# Shaping a minibinder against an EVE domain protein

The starting design is an 85-residue minibinder that sits against an EVE domain-containing protein from Litoreibacter, mainly through its first and third helices.

Target sequence: MSPRYVIGVVHSAHVAEGKRQGFVAFSHGKEAAVRNLDVGDKVIFYAPRTGFDGDPVQAFVGHATITGDVPRQMDYMTGMPAWVRDAVFDDVTEVPVRPLLEQLSFVTRPSHWGMAFRQGKFTIPEVDYRLIADAMGLDV

Starting binder sequence: MRLSLSRGEIDAYMEKDDDGKDYRFYYSRNGGPEKEYTYEELFEKMYGGPPDPDELEGISLEELKEDFKKMVYYIALDLALEREQ

Modelled complex:
């Protein structure tokens, strides 16, 4: 079975924390968001900003492969429980989104491209995954 | 109408503007200065790029409430990370 390819919309400070700890989380920590992943699935993280009040990023900043076969709940930060899946991150080159807007098939309106990322977590076609992963410097 | 959420050090609300046409979004930390956003501004902060104005015309109140709740959640995550560092 081919893996699924998923975009997660997460501020880059929190992508970095997931990388340090070896997990992925989406959709404000909901269990359903991580339950529907299988081991071997690929996650590309898009970061709009460093944090809500942080600097703009507007780039693909992370790549992870799901390694945990079940969701688990953790205290991400004190008082902030989240449902996660264990994952392994690669070191990647950050890829600004704007140069790719016309090439990504899931971006149907490049002039209003923020609409493509509103879902927070969504599956993409393999062709879009390969375009982003190649730009990140991954051998896919 | 006003929808309010408080979470730890965060107080936030959304309400219609004076013309009754559009919602505005507000938050403050520890009673500090209040920040104010139009939905378009909030959208660009949350998703990094501009919204489609035609699709905003059709946006439901429930969709606005969901983005408001996400805003509060993301601010809470940032504050928690600041404390842990």
């Amino acid at each position: 079975m081919s893996p699924r390819y998923v975009i997660g919309v997460v501020h880059s400070a929190h992508v970095a924390e997931g990388k340090r700890q070896g997990f992925v989380a989406f959709s404000h920590g909901k269990e359903a968001a991580v339950r529907n992943l299988d081991v071997g699935d690929k996650v590309i993280f898009y970061a709009p900003r460093t944090g809500f009040d942080g600097d703009p990023v507007q780039a693909f900043v992370g790549h992870a492969t799901i390694t945990g076969d079940v969701p688990r709940q953790m205290d991400y930060m004190t008082g902030m429980p989240a449902w996660v899946r264990d994952a392994v991150f690669d070191d990647v080159t950050e890829v600004p989104v704007r140069p790719l807007l016309e090439q990504l098939s899931f971006v149907t309106r490049p002039s209003h491209w923020g609409m493509a990322f509103r879902q927070g977590k969504f599956t993409i076609p393999e062709v879009d995954y390969r375009l982003i992963a190649d730009a990140m410097g991954l051998d896919v | 109408m006003r929808l309010s959420l408080s979470r730890g050090e965060i107080d936030a609300y959304m309400e219609k503007d004076d013309d009754g046409k559009d919602y505005r979004f507000y938050y403050s930390r520890n009673g500090g200065p209040e920040k104010e956003y139009t939905y378009e501004e909030l959208f660009e902060k949350m998703y990094g790029g501009p919204p489609d104005p035609d699709e905003l015309e059709g946006i439901s109140l429930e969709e606005l409430k969901e983005d408001f709740k996400k805003m509060v959640y993301y601010i809470a995550l940032d504050l928690a990370l600041e404390r842990e560092q």

The binder's first helix reaches from target Phe52 to target Gly114, Met115 and Arg118. A loop and the second helix continue past target Trp113, His112 and Arg109. The third helix runs from target Arg118 across His28, Phe52 and His14 to Met77 and Thr78.

All structures and binding effects described here are model predictions, and experiments might show something different. Each round makes substitutions in the parent sequence, meaning the best binder so far, and is judged against it.

## The third helix and the loop

Round 1 changes aspartate 78 to tryptophan. In the third helix, this aspartate hydrogen-bonds to target His14 and the backbone of Phe52, and rests against Gly51. The variant is predicted to bind more weakly. Tryptophan lies against target Gly51, Asp53 and Gly54 without those hydrogen bonds, so its larger surface probably fails to repay the lost polar pairing.

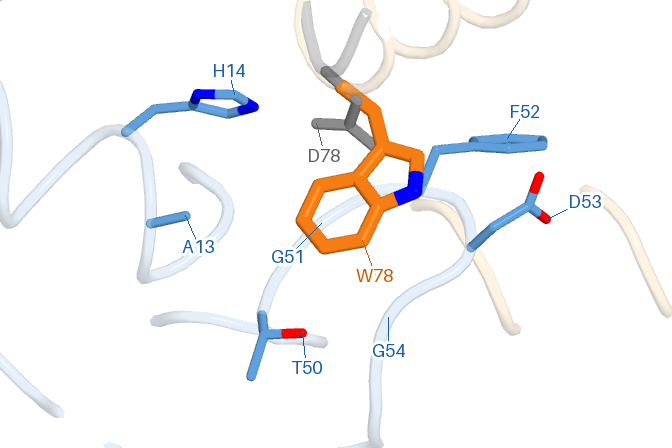
Aspartate 78 to tryptophan near target His14, Gly51 and Phe52, with the old side chain gray, the new one orange and target residues blue. Dashes in these pictures mark polar contacts in a single prediction; only those that persist from model to model count as bonds in the text.

Round 2 changes glutamate 55 to aspartate and tyrosine 73 to phenylalanine. The glutamate, in the second helix, touches target Met115; the tyrosine, in the third, lies against target His28 and Met80 and hydrogen-bonds to the His28 backbone. The pair is predicted to be tolerated, with no gain, and the parent sequence stays. Binder Asp55 adds a salt bridge to target Arg109, while phenylalanine keeps the ring contacts but lacks the bonding hydroxyl. These effects may be small or may cancel.

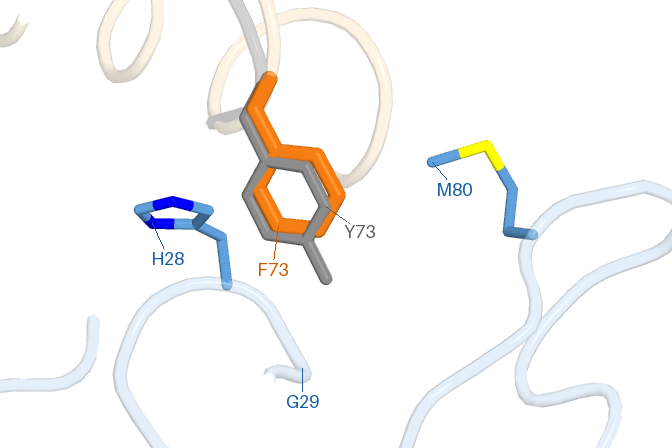
Tyrosine 73 to phenylalanine beside target His28, Gly29 and Met80.

Round 3 changes glycine 49 to tyrosine, at a loop position that only grazes target Trp113 and Gly114. This is expected to hurt. The tyrosine meets target Gly114, but binder Tyr27 and Lys35 lose their polar links to target Asp53. Accommodating so large a ring may shift the whole binder.

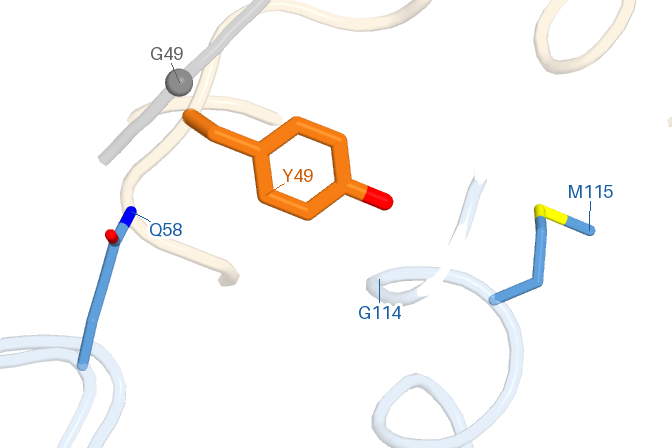
Glycine 49 to tyrosine near target Gln58, Gly114 and Met115, with the old binder overlaid on the new pose.

Round 4 changes glycine 48 to histidine and leucine 81 to isoleucine. The loop glycine's backbone hydrogen-bonds to target Gln58, and the third-helix leucine covers target Ala13, His14 and Met77. Together they are predicted to diminish binding. Histidine bonds to target Gln58 and touches Pro48, but isoleucine lets go of target Ala13, and some contacts around the loop disappear. Either substitution could be responsible.

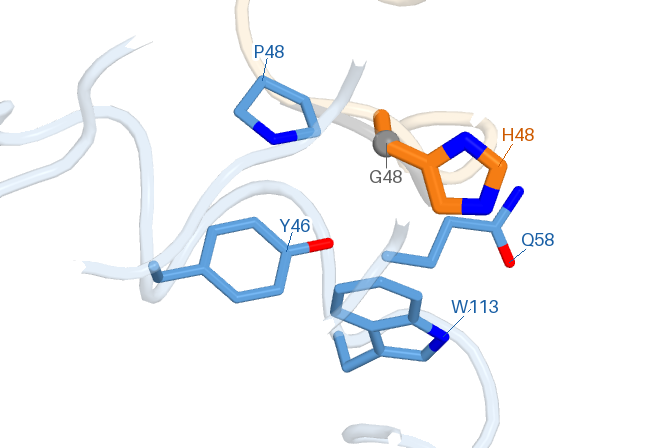
Glycine 48 to histidine among target Tyr46, Pro48, Gln58 and Trp113.

Round 5 changes proline 51 to tryptophan, where the loop just brushes target His112 and Met115. Predicted binding is about the same. The tryptophan engages those residues no more than proline does, which suggests that bulk here finds little to hold.

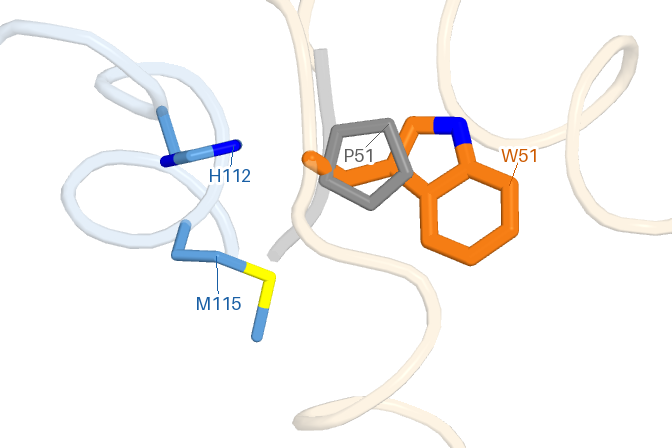
Proline 51 to tryptophan, shown with target His112 and Met115.

Round 6 changes glutamate 84 to methionine. At the end of the third helix, the glutamate touches target Met77 and hydrogen-bonds to Thr78. The substitution is expected neither to help nor to hurt. Methionine keeps only the contact with target Met77; a hydrogen bond at the rim, where water competes, may be worth little.

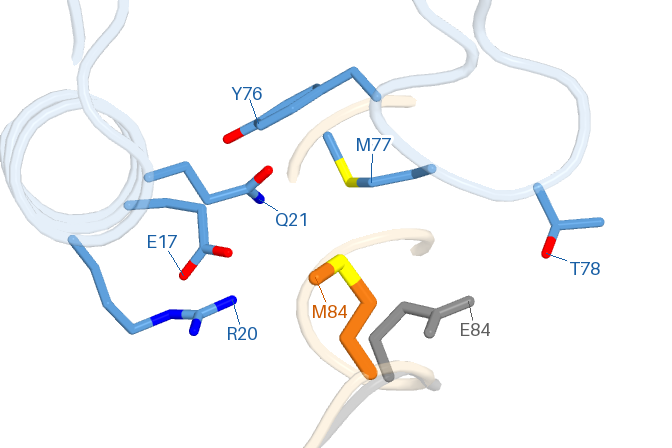
Glutamate 84 to methionine near target Tyr76, Met77 and Thr78.

Round 7 changes glutamate 63 to aspartate and aspartate 78 to leucine, both in the third helix. The glutamate forms a salt bridge with target Arg118, and the aspartate bonds to target His14 and Phe52. This design is predicted to bind worse. The shorter binder Asp63 touches the arginine without bridging to it, and the leucine hardly reaches the target. Lost polar pairing is the likely cost, though the two effects cannot be separated.

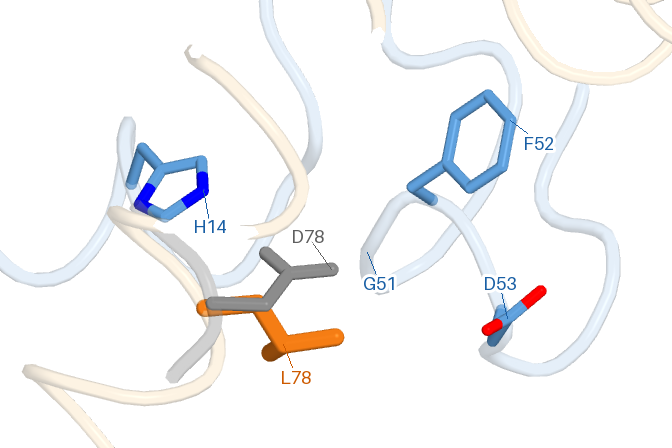
Aspartate 78 to leucine beside target His14, Gly51, Phe52 and Asp53.

## The first helix and target Phe52

Round 8, still working from the starting design, changes lysine 45 to arginine. The lysine lies on target Phe52, bonds to its backbone and forms a salt bridge with Asp53, close to the like-charged target Arg49. The substitution is predicted to boost binding and enters the parent sequence. Arginine keeps the salt bridge and ring contact, gives up the bond to target Phe52, and gains a backbone hydrogen bond to target His11. It also lies against target Arg49. Flat guanidinium groups can stack despite their shared charge, which may explain the benefit.

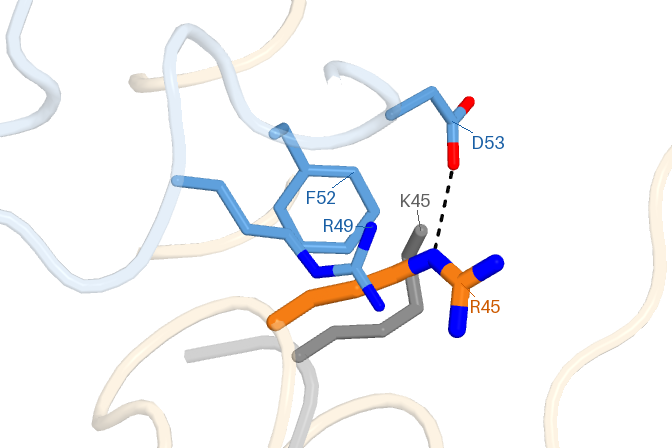
Lysine 45 to arginine with target Arg49, Phe52 and Asp53.

Round 9 changes phenylalanine 43 to leucine and methionine 46 to glutamine. The phenylalanine spans target Gly114, Met115 and Arg118, while the methionine rests on target Phe52. The combination is predicted to be damaging. Leucine retains only target Met115, and glutamine puts a polar amide against target Phe52. Poorer nonpolar packing at either site is a plausible cause.

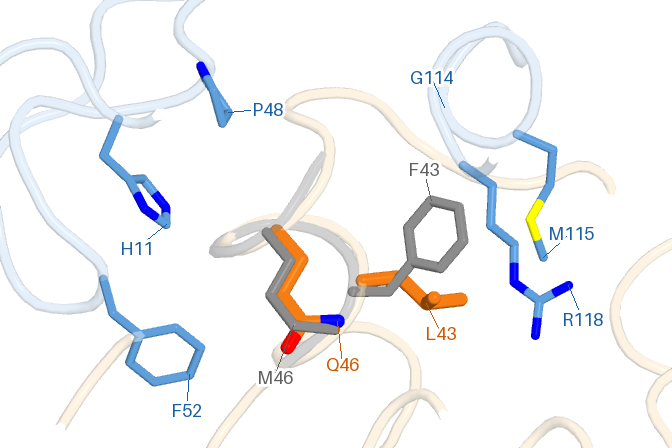
Methionine 46 to glutamine and phenylalanine 43 to leucine, with target Phe52, Gly114, Met115 and Arg118.

## Around target His28 and Arg109 to Arg118

Round 10 changes tyrosine 73 to tryptophan, replacing a ring that lies against target His28 and Met80. The variant is predicted to bind about equally well and is set aside. Tryptophan touches the same residues, so this surface seems to accept aromatic rings of different sizes.

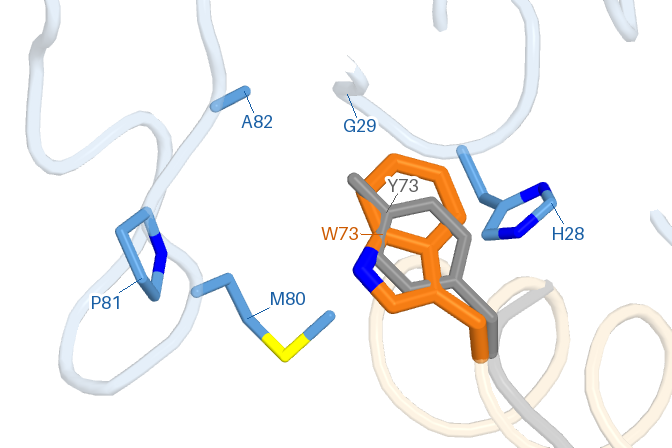
Tyrosine 73 to tryptophan near target His28, Met80 and Pro81.

Round 11 changes glutamate 55 to aspartate on its own; the glutamate touches target Met115. The change is predicted to be neutral. Aspartate keeps that contact and again bridges to target Arg109, while binder Asp52 slips off target Met115. An exposed salt bridge may barely repay the cost of stripping water from its charges.

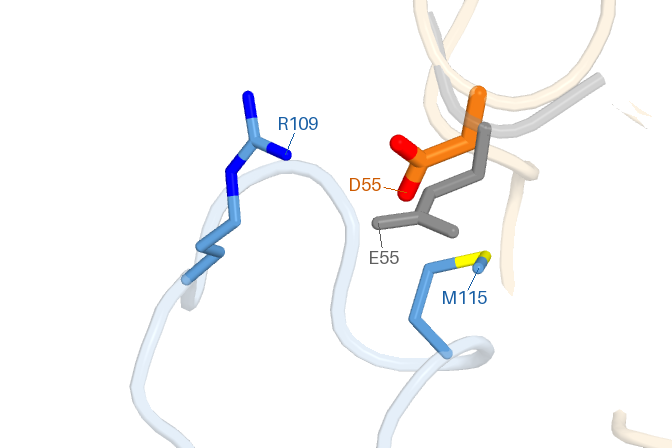
Glutamate 55 to aspartate with target Arg109 and Met115.

Round 12 changes leucine 42 to valine and glycine 49 to threonine. The first-helix leucine makes only glancing contact with target Phe52, as does the glycine with target Tyr46, Trp113 and Gly114. The design is predicted to bind more tightly, and both substitutions join the parent sequence. Valine settles on target Phe52, while threonine fits against target His112, Trp113 and Gly114 and hydrogen-bonds to the Gly114 backbone. A small side chain may suit this spot where tyrosine is too bulky, but neither substitution is tested alone, so the credit belongs to the pair.

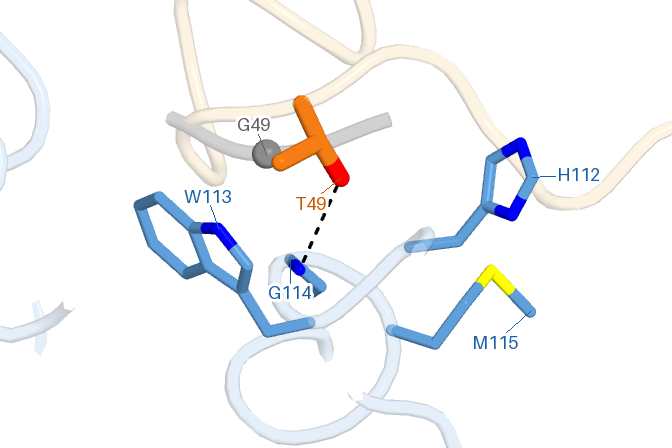
Glycine 49 to threonine beside target His112, Trp113, Gly114 and Met115.

Round 13 tries tyrosine 73 to tryptophan in the new parent sequence, where the tyrosine still meets target His28 and Met80. Predicted binding is essentially unchanged, and tyrosine stays. The larger ring again finds no new partner, which probably explains the result.

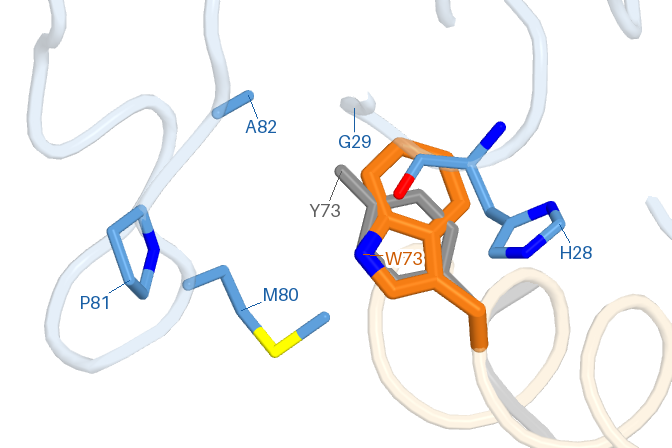
Tyrosine 73 to tryptophan with target His28, Gly29 and Met80.

Round 14 changes tyrosine 47 to methionine at the end of the first helix. The tyrosine lies against target Gly114, Phe117 and Arg118, and its backbone bonds to target Tyr46. Methionine is predicted to be tolerated but is not adopted. It loses target Phe117 and keeps the other partners, suggesting that a flexible nonpolar chain can stand in for the ring.

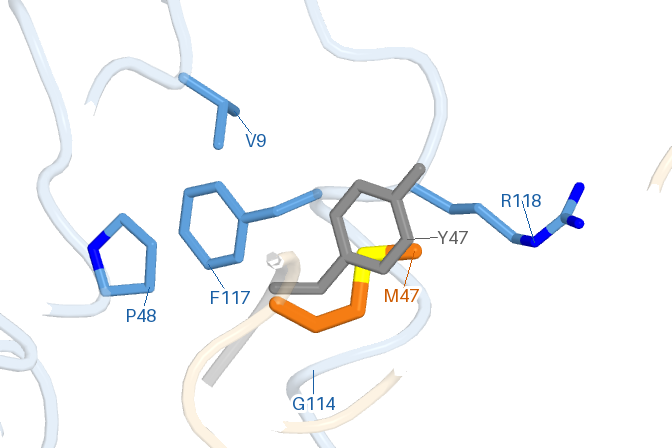
Tyrosine 47 to methionine among target Val9, Pro48, Phe117 and Arg118.

Round 15 changes phenylalanine 43 to leucine and aspartate 52 to serine. The ring covers target Gly114, Met115 and Arg118; the loop aspartate bridges to target Arg109 and touches His112 and Met115. The variant is predicted to bind much like the parent sequence, which is retained. Leucine scarcely meets the target, and serine touches target Arg109 and His112 without a salt bridge. The contacts do not readily explain why these losses cost so little. The result hints that glutamine is the larger problem in round 9, although the backgrounds differ.

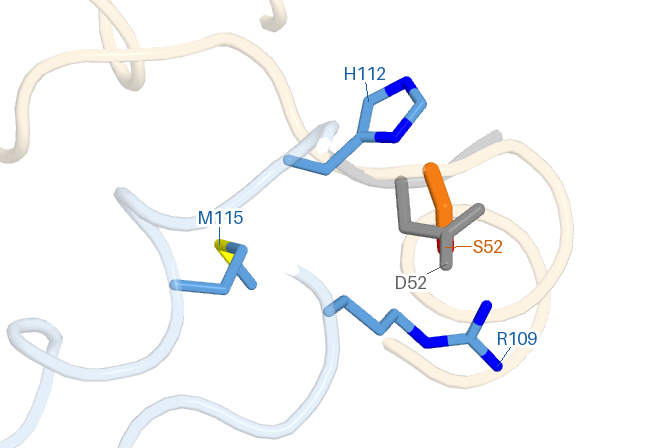
Aspartate 52 to serine near target Arg109, His112 and Met115.

Round 16 changes tyrosine 47 to glutamate, removing the ring from target Gly114, Phe117 and Arg118. This variant is predicted to bind far worse. Glutamate keeps the same partners as methionine and even adds a hydrogen bond to the backbone of target Arg118. Since methionine also lacks the ring, the likely penalty is burying a charge near the nonpolar target Val9, Pro48 and Phe117.

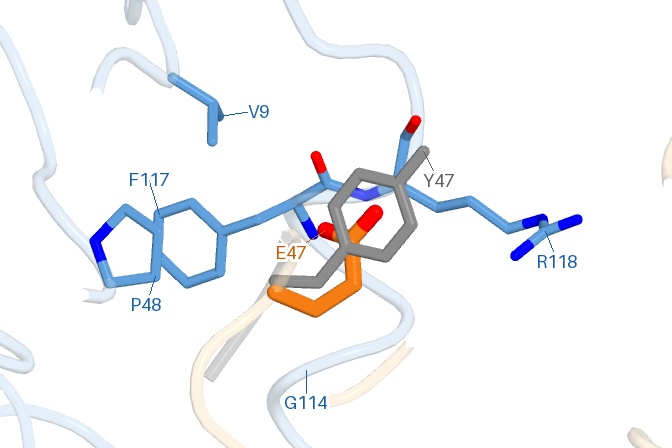
Tyrosine 47 to glutamate among target Val9, Pro48, Phe117 and Arg118.

## Polar contacts along the helices

Round 17 changes isoleucine 59 to glutamine and aspartate 78 to glutamate. The isoleucine, in a loop, only skims target Arg118, and the aspartate bonds to target His14 and the Phe52 backbone. The pair is expected to hurt. Glutamine remains marginal, while glutamate keeps the backbone bond but trades its bond to target His14 for one to His11. Binder Glu63 also loses its bridge to target Arg118. The longer acid may fit less well, though its effect is not isolated.

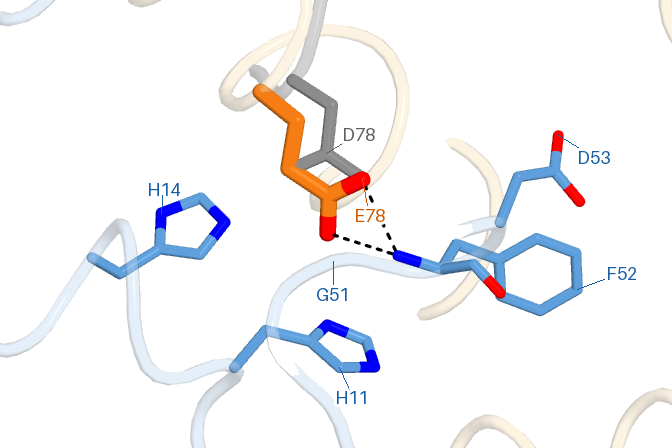
Aspartate 78 to glutamate with target His11, His14, Gly51 and Phe52.

Round 18 changes glutamate 44 to threonine, in the first helix, and glutamate 63 to asparagine. These glutamates form salt bridges with target Arg49 and Arg118, respectively. The design is predicted to bind more weakly. Threonine has no lasting contact with the target, and asparagine merely rests against target Arg118. Lost charge pairing at one or both sites is the probable reason.

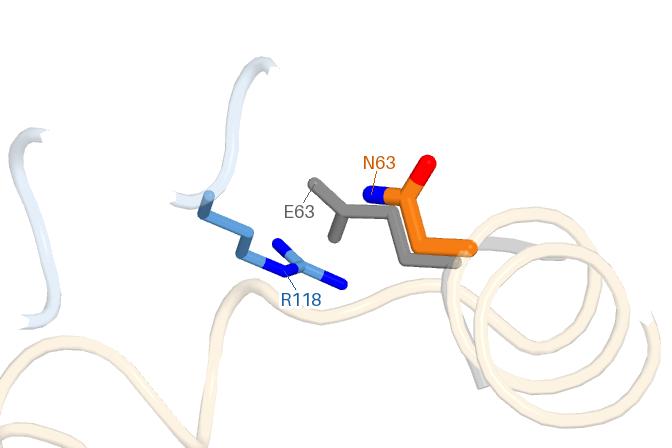
Glutamate 63 to asparagine beside target Arg118.

Round 19 changes isoleucine 75 to valine and glutamate 84 to methionine, both in the third helix. The isoleucine touches target Phe52; the glutamate touches target Met77 and hydrogen-bonds to Thr78. The pair is predicted to be tolerated without benefit, so the parent sequence stands. Valine still reaches target Phe52, and methionine moves onto target Tyr76, perhaps offsetting the lost contacts.

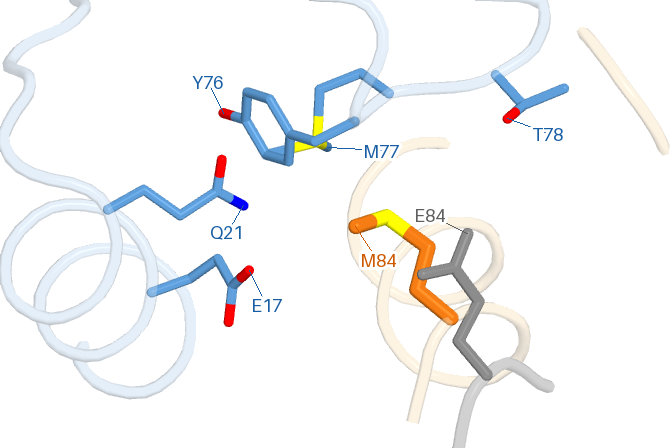
Glutamate 84 to methionine, shown with target Tyr76, Met77 and Thr78.

## What the target surface asks of a binder

The best design is the one from round 12, carrying lysine 45 to arginine, leucine 42 to valine and glycine 49 to threonine. It is predicted to bind far better than the starting design, and its interface is modelled with confidence.

Final binder sequence: MRLSLSRGEIDAYMEKDDDGKDYRFYYSRNGGPEKEYTYEEVFERMYGTPPDPDELEGISLEELKEDFKKMVYYIALDLALEREQ

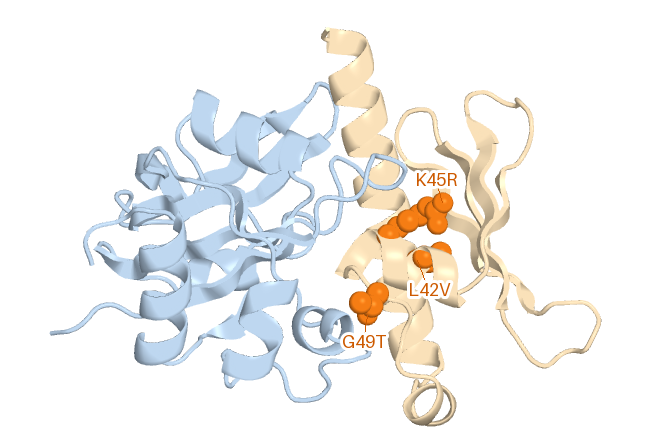
The whole final complex, with the target pale blue, the binder pale orange and side chains that differ from the start as orange spheres.

The predictions favor surrounding target Phe52 with nonpolar side chains, here binder Val42, Met46, Met71 and Ile75, with binder Arg45 reaching target Arg49 and Asp53. In the loop they favor a small hydrogen-bonding threonine at binder position 49, judged together with Val42, and disfavor a bulky tyrosine. Binder position 47 does best with an aromatic or nonpolar side chain, and a negative charge there is the clearest thing to avoid.

Among polar contacts, the predictions favor keeping binder Asp78 against target His14 and the Phe52 backbone, and binder Glu63 and Glu44 opposite target Arg118 and Arg49. Every design that replaces one of these is predicted to bind worse, although most carry another substitution too. Binder position 73 accepts each aromatic ring tried, and positions 51, 55 and 84 allow some freedom. Extra bulk at 51 or 73, or an added salt bridge at 55, brings no predicted gain.